# Redesigning a nanobody against a VapC-family toxin, one substitution at a time

The target is a type II toxin-antitoxin system VapC family toxin from Chloroflexota.

Target sequence: MNYLLDTCVINELISTHPNPDVIGFVDSLEQEEIYLSVITVGEITKGIHLLPNSERKRQLETWLRDAFLARFDGHILPLDTKVFMRWGELSANLERLGLPPASAMDSLIAATALTHQMVLVTMHEDDFRNTQLEIVNPW

Starting nanobody (VHH) sequence: QVQLQESGGGLVQAGGSLRLSCAASGNIRDTKPMGWYRQAPGKEREFVAAILSSIVILYADSVKGRFTISRDNAKNTVYLQMNSLKPEDTAVYYCASYSKEYWGQGTQVTVSS

Structure prediction before any mutation:
């Protein structure tokens, strides 16, 4: 089973006092099963750069520069044509059913998980309720 | 109510290796993110490495490529594998929660030239 980690999962894991249940869930997964979207890469980069100057910020900047891309090499999923076509299908289906639209970022993450037949790991399961995604909330 | 116990320190020649262990007991939910710190004589305690989760592992620049932190969740034990040791690695090594709320007693590592 392959898992797409939403940005909130990574944000939890790098916090100073993370939820142990989130750590435990991620630690139970094989490294080969863990995937990220390029959206998450961008959001994590932004979040670290916005941190106030501290030892922790420097530790995370070093990790982002030197370790992050290597650890997920081959497991960072792009927003390619297949994903965008799936996004169009998902968006049209929600609109046809009169359901509330997800944000652009959330709907692209959902389309990525659907295209690659992955389980989405997120704390925001309600934001994805109207998709056909398989979701795990480890919180 | 968390107890952290280091072991594995000792005397080693430059270029050698040591493996430190840190066993956690008590209310271990607060010790999932764990780190190693060190203090050489006359210096402030400094960060060495931390394992926040299986996918987030942090290193100080001075030890990258030489030290590896790992965890055995079944034993609630964190390890620091130290290779290519240098005299400047000589210090008391402490394990601690990443929040720095809980600390072990320290274990001496001495690297001779």
């Amino acid at each position: 089973m392959n898992y797409l980690l939403d940005t909130c999962v990574i944000n939890e894991l790098i916090s100073t006092h993370p939820n142990p249940d989130v750590i435990g869930f991620v630690d139970s997964l094989e490294q080969e099963e863990i995937y990220l979207s390029v959206i998450t890469v961008g959001e994590i980069t932004k979040g670290i750069h916005l941190l106030p100057n501290s030892e922790r910020k420097r530790q995370l900047e070093t990790w982002l520069r030197d370790a992050f891309l290597a650890r997920f090499d081959g497991h960072i999923l792009p927003l390619d044509t297949k994903v965008f076509m799936r996004w169009g299908e998902l968006s049209a289906n929600l609109e046809r059913l009169g359901l509330p639209p997800a944000s652009a970022m959330d709907s692209l993450i959902a389309a990525t998980a659907l295209t690659h037949q992955m389980v989405l790991v997120t704390m925001h399961e309600d934001d994805f309720r109207n998709t056909q995604l398989e979701i795990v909330n480890p919180w | 109510q968390v107890q952290l116990q280091e072991s594995g320190g000792g005397l080693v020649q430059a270029g050698g290796s040591l493996r430190l262990s840190c066993a956690a007991s008590g209310n271990i939910r607060d010790t999932k993110p764990m780190g190693w710190y060190r203090q050489a004589p006359g210096k402030e305690r400094e960060f060495v490495a931390a394992i926040l989760s299986s996918i987030v592992i942090l290193y100080a620049d001075s030890v990258k490529g030489r030290f590896t932190i790992s965890r055995d969740n079944a034993k609630n034990t964190v390890y620091l594998q130290m290779n290519s040791l240098k005299p400047e690695d000589t210090a008391v090594y402490y394990c601690a929660s990443y929040s720095k709320e809980y600390w072990g007693q320290g274990t001496q590592v001495t690297v001779s030239s």

Every structure and binding outcome described here was computed from predicted interfaces; none has been measured in the laboratory.

Round 1. The first substitution is Val56→Ile, in the binder's CDR2 (residues are counted straight along each chain). It is predicted to boost binding, and it becomes the running best. In the starting design, Val56 sits against the target's Ile14 and Trp63. Ile56 keeps both neighbors and also reaches the target's Leu13, probably because its side chain is one carbon longer. The binder's framework Arg71 loses its salt bridge with the target's Asp27, a loss the model seems to tolerate.

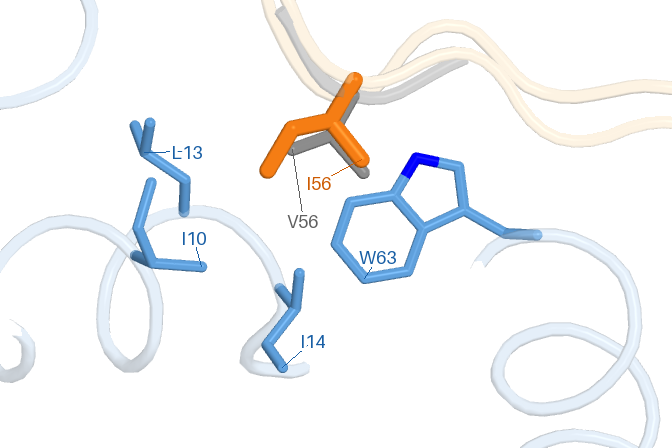
Val56→Ile on the binder, with the old side chain in gray, the new one in orange and the target's Ile10, Leu13, Ile14 and Trp63 in blue. Dashes in these pictures mark polar contacts in a single prediction; a bond that most other predictions lack is treated as absent in the text.

Round 2. Next come Met34→Leu in CDR1 and Ser54→Lys in CDR2, made together. The pair is expected to be a stronger binder than the running best and replaces it. Residue 34 has no lasting contact with the target before or after. Ser54 bonds to the target's Asp27 through both its backbone and its side chain. Lys54 keeps the backbone hydrogen bond to Asp27 and adds one to the target's Arg71, while its side chain hydrogen-bonds to the backbone of Asp27 and Leu29. A long, positively charged side chain plausibly suits a site beside an acidic residue, but the two substitutions were not separated, so neither can claim the gain.

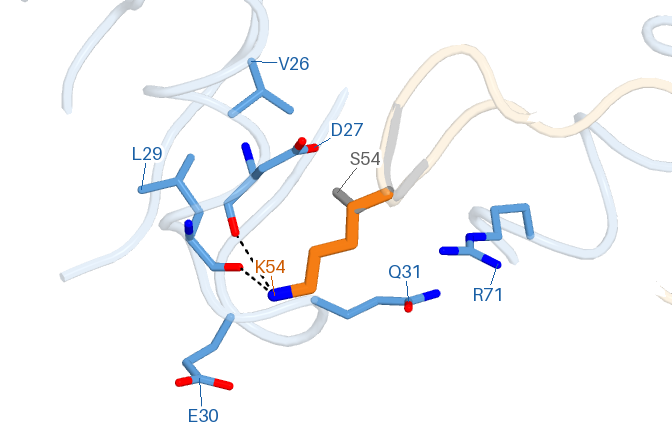
Ser54→Lys on the binder, beside the target's Val26, Asp27, Leu29, Glu30, Gln31 and Arg71.

Round 3. Ser99→Asn changes a polar residue in CDR3 for a larger polar one. Binding is predicted to stay about the same, so the running best stands. Ser99 rests against the target's His17; Asn99 does too, and adds a hydrogen bond to it. One more polar contact here seems to be worth little, perhaps because it only replaces bonds to water.

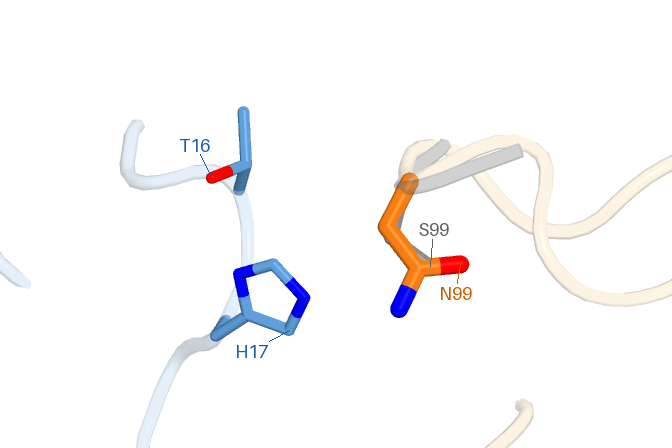
Ser99→Asn on the binder, next to the target's Thr16 and His17.

Round 4. Ile57→Leu, in CDR2, swaps one greasy side chain for another of the same size. It is predicted to make no real difference, and the running best is kept. Ile57 only grazes the target's Trp63, and Leu57 does much the same while also brushing the target's Arg71. With so little contact at stake, a neutral result is unsurprising.

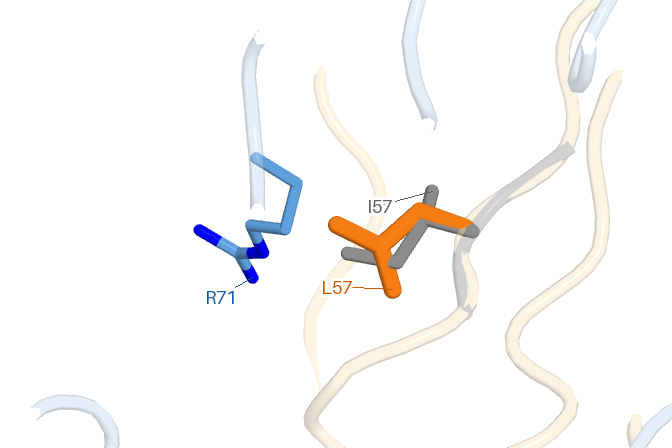
Ile57→Leu on the binder, with the target's Arg71.

Round 5. Two CDR2 substitutions arrive together: Ile55→Asp and Leu58→Asn. The result is expected to be a far weaker binder, and it is set aside. In the running best, Ile55 nestles among the target's Leu13, Val26 and Phe72, while Leu58 lies against Leu60 and Trp63. The model no longer places the altered binder reliably, so its new contacts cannot be read. A likely reason is that a charged and a polar side chain now face greasy surface, though the pair does not show which does more harm.

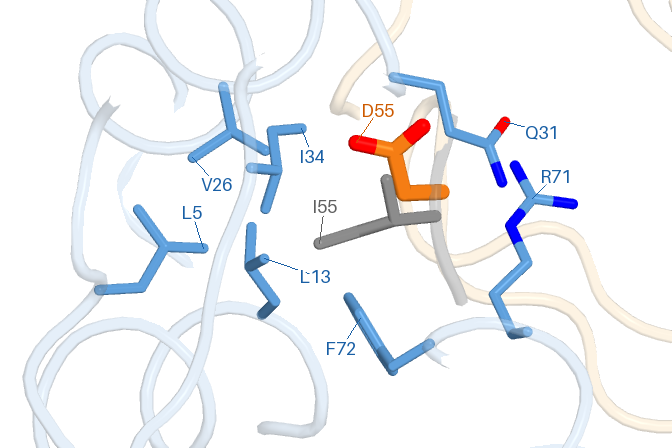
Ile55→Asp on the binder, laid onto the earlier design's pose, with the target's Leu5, Leu13, Val26, Gln31, Ile34, Arg71 and Phe72.

Round 6. Ile56→Lys is paired with Leu58→Ile, both in CDR2. Together they are predicted to diminish binding severely, and the running best is unchanged. Ile56 had been covering the target's Leu13, Ile14 and Trp63, and Leu58 had been against Leu60 and Trp63. No dependable arrangement of the complex emerges afterward. Lysine's charge is poorly matched to that greasy surface, but Leu58→Ile also reshapes a contact residue, so the blame stays shared.

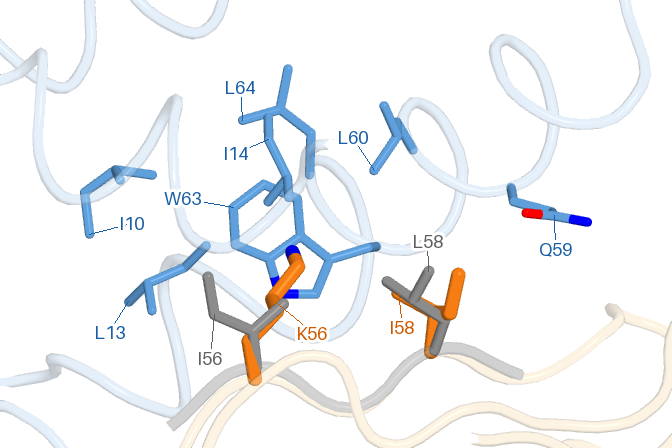
Ile56→Lys and Leu58→Ile on the binder, laid onto the earlier design's pose, with the target's Ile10, Leu13, Ile14, Gln59, Leu60, Trp63 and Leu64.

Round 7. Leu52→Val and Leu58→Gln are tried as a CDR2 pair. The prediction is a much weaker binder, and the pair is dropped. Leu52 touches the target's Ile14; Val52 gives that up but meets Leu13, Pro18 and Ile23. Gln58 stays against Trp63 and loses Leu60. Elsewhere, the binder's Tyr98 loses its hydrogen bond to the target's Gln59. Placing a polar side chain in a greasy spot may be part of the cost, but the pair cannot be untangled.

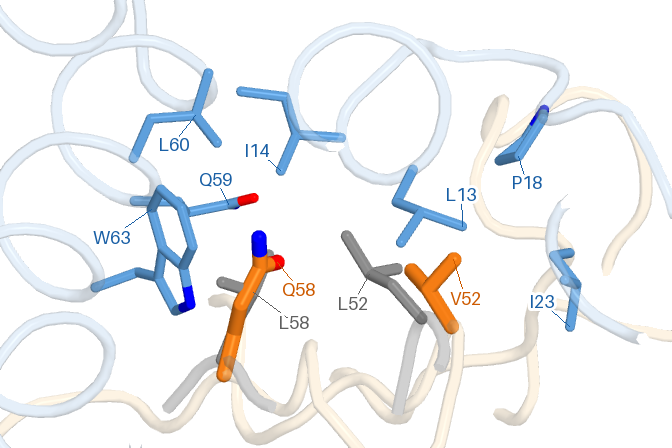
Leu52→Val and Leu58→Gln on the binder, with the target's Leu13, Ile14, Pro18, Ile23, Gln59, Leu60 and Trp63.

Round 8. The next pair in CDR2 is Leu52→Ser and Lys54→Arg. It is expected to be a far weaker binder, so the running best holds. Ser52 trades the greasy contact with the target's Ile14 for a side-chain hydrogen bond to the backbone of Leu13. Arg54 keeps most of what Lys54 had, including its bonds to Asp27, but loses the one to the backbone of Leu29. Tyr98 again loses its hydrogen bond to Gln59, and now leans on the target's Ser15. The loss of greasy surface at 52 is a reasonable suspect, not a proven one.

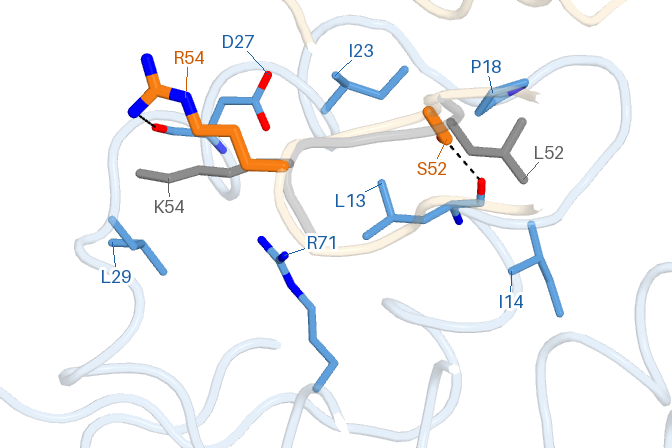
Lys54→Arg and Leu52→Ser on the binder, with the target's Leu13, Ile14, Pro18, Ile23, Asp27, Leu29 and Arg71.

Round 9. Ile55→Gly, again in CDR2, is made alone. It is predicted to weaken binding drastically, and it is not carried forward. Glycine has no side chain to fill the space Ile55 occupied among the target's Leu13, Val26 and Phe72, and the model cannot settle on a trustworthy complex. With no partner substitution, this result points directly at residue 55: its greasy bulk appears to matter.

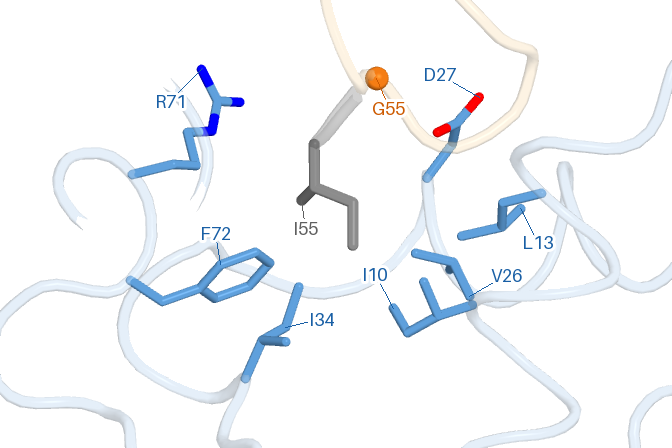
Ile55→Gly on the binder, laid onto the earlier design's pose, with the target's Ile10, Leu13, Val26, Asp27, Ile34, Arg71 and Phe72.

Round 10. Ser53→Lys puts a long, charged side chain in place of a small one in CDR2. Binding is predicted to fall sharply, and the running best remains. Ser53 sits snugly against the target's Leu13. With Lys53 the predicted complex is no longer dependable, probably because the longer, charged side chain does not fit beside a greasy residue.

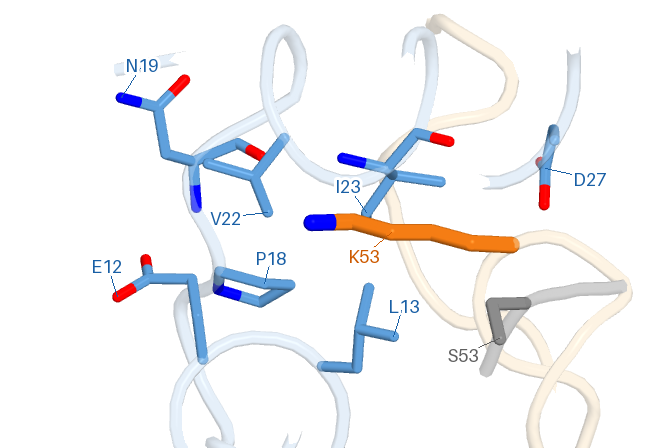
Ser53→Lys on the binder, laid onto the earlier design's pose, with the target's Glu12, Leu13, Pro18, Asn19, Val22, Ile23 and Asp27.

Round 11. Pro33→Phe in CDR1 is combined with Ile57→Leu in CDR2. The combination is expected to bind far more weakly and is discarded. Phe33 still lies against the same target residues as Pro33 did, Pro18 and Ile23, while Tyr98 loses its contact with the target's Thr16. Since Ile57→Leu alone was neutral, suspicion falls on Phe33, perhaps through its size. The contacts themselves do not account for so large a drop.

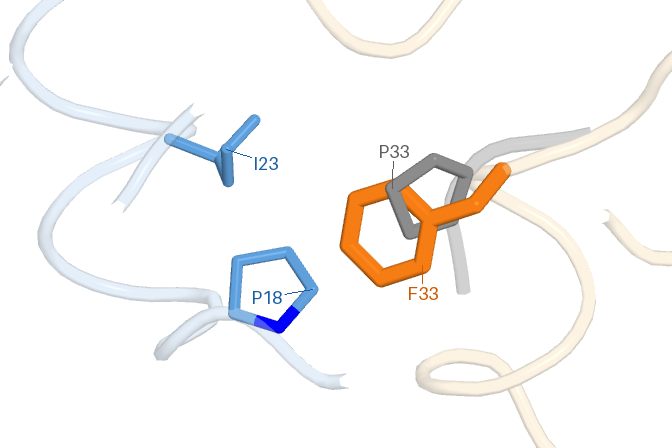
Pro33→Phe on the binder, with the target's Pro18 and Ile23.

Round 12. Ile56→Arg tests a positive charge at this CDR2 position with nothing else altered. It is predicted to diminish binding greatly, and the running best stays put. Ile56's place against Leu13, Ile14 and Trp63 is lost along with any reliable complex. Arginine, like the lysine tried earlier, brings a charge to a greasy surface, and here no second substitution shares the blame.

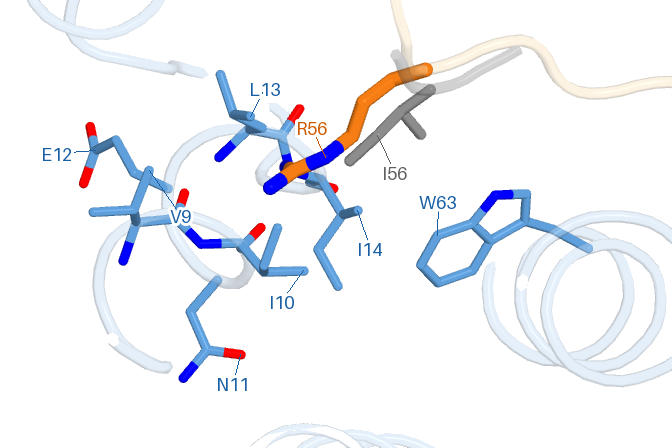
Ile56→Arg on the binder, laid onto the earlier design's pose, with the target's Val9, Ile10, Asn11, Glu12, Leu13, Ile14 and Trp63.

Round 13. Arg29→Lys, in CDR1, exchanges one positively charged residue for another. Predicted binding is essentially unchanged, so the running best is retained. Arg29 forms a salt bridge with the target's Asp21; Lys29 keeps it and also rests against Pro20. The positive charge seems to be what counts, and either residue supplies it.

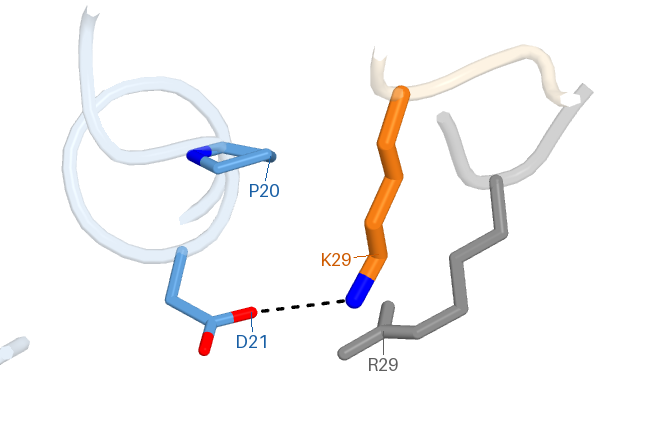
Arg29→Lys on the binder, with the target's Pro20 and Asp21.

Round 14. Ile56→Val in CDR2 is joined by Ser99→Asn in CDR3. The pair is predicted to bind about as well as the running best, which is kept. Val56 still meets Leu13, Ile14 and Trp63, and Asn99 still sits against His17, this time without a hydrogen bond. Valine and isoleucine are both compact and greasy, which probably explains why the exchange costs so little here.

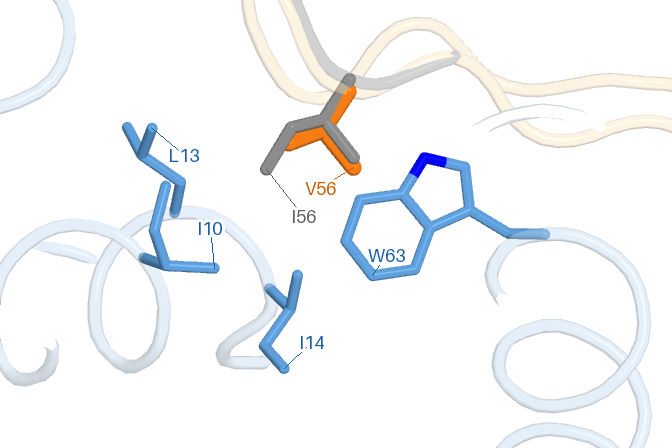
Ile56→Val on the binder, with the target's Ile10, Leu13, Ile14 and Trp63.

Round 15. Leu58→Val trims a CDR2 side chain by one carbon. On its own it is expected to be a much weaker binder, and it is rejected. Val58 remains against Trp63 and gains contact with Gln59, but it no longer reaches Leu60. The shorter side chain presumably fills this spot less well, even though it is just as greasy.

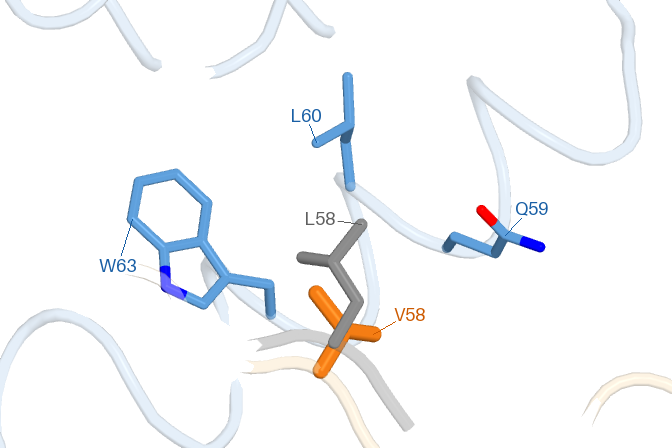
Leu58→Val on the binder, with the target's Gln59, Leu60 and Trp63.

Round 16. Leu52→Pro in CDR2 is made with Glu101→Leu in CDR3. The pair is predicted to diminish binding severely, and the running best is not replaced. Pro52 loses the contact with Ile14 and only skims Leu13 and Ile23. Glu101 had merely brushed His17, and Leu101 has no stable contact. The binder's Asp61 gains a hydrogen bond to the target's Thr62, with no visible benefit. Leu52 had the more substantial contact to lose, but the two effects were not separated.

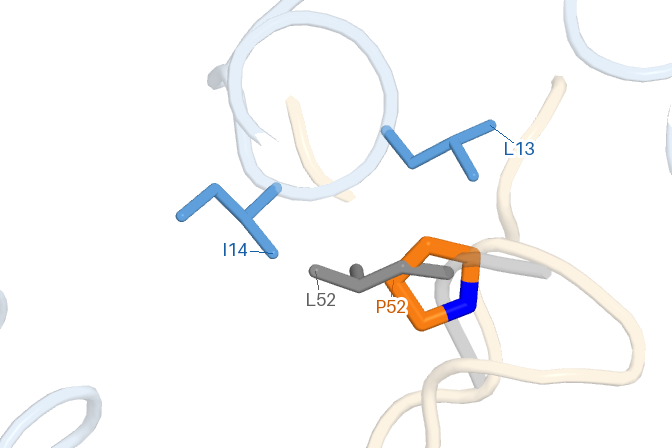
Leu52→Pro on the binder, with the target's Leu13 and Ile14.

The overall best is therefore the design from round 2, carrying Val56→Ile, Met34→Leu and Ser54→Lys. It is predicted to be a far stronger binder than the starting design.

Final nanobody sequence: QVQLQESGGGLVQAGGSLRLSCAASGNIRDTKPLGWYRQAPGKEREFVAAILSKIIILYADSVKGRFTISRDNAKNTVYLQMNSLKPEDTAVYYCASYSKEYWGQGTQVTVSS

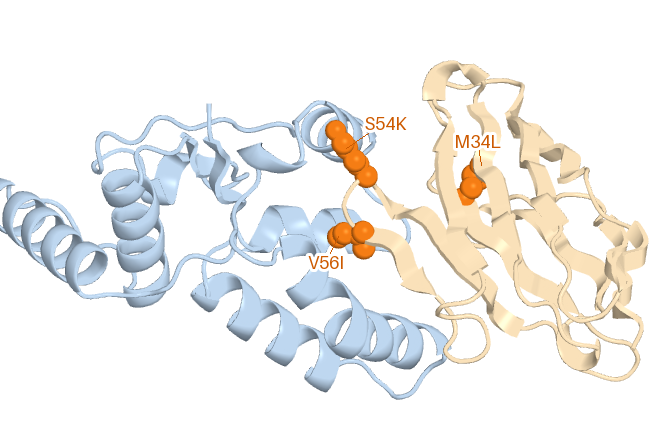
The whole final complex, with the target in pale blue, the binder in pale orange and the side chains that differ from the start as orange spheres.

What does this target want from a binder? The predictions favor a greasy CDR2 surface against the target's Leu13, Ile14, Val26, Leu60, Trp63 and Phe72. Position 55 needs a bulky greasy side chain such as isoleucine. Position 56 accepts isoleucine or valine but not a positive charge. Position 58 favors leucine specifically, as even valine is predicted to be costly. Leucine also looks best at 52, though every alternative there was tested alongside another substitution.

Around that core, position 53 favors a small residue over lysine. Pro33 is probably best left alone, with the caveat that phenylalanine was tried only in a pair. Position 29 wants a positive charge facing the target's Asp21, and lysine at 54 appears to suit the area around Asp27, although its own contribution was never isolated. Positions 57 and 99 tolerate the modest changes tried and offer little predicted gain.

The main things to avoid are charged or polar side chains facing the greasy patch, and lost bulk at 55 or 58. An extra hydrogen bond is not a reliable sign of stronger predicted binding: those gained at 52 and 99 came with no improvement.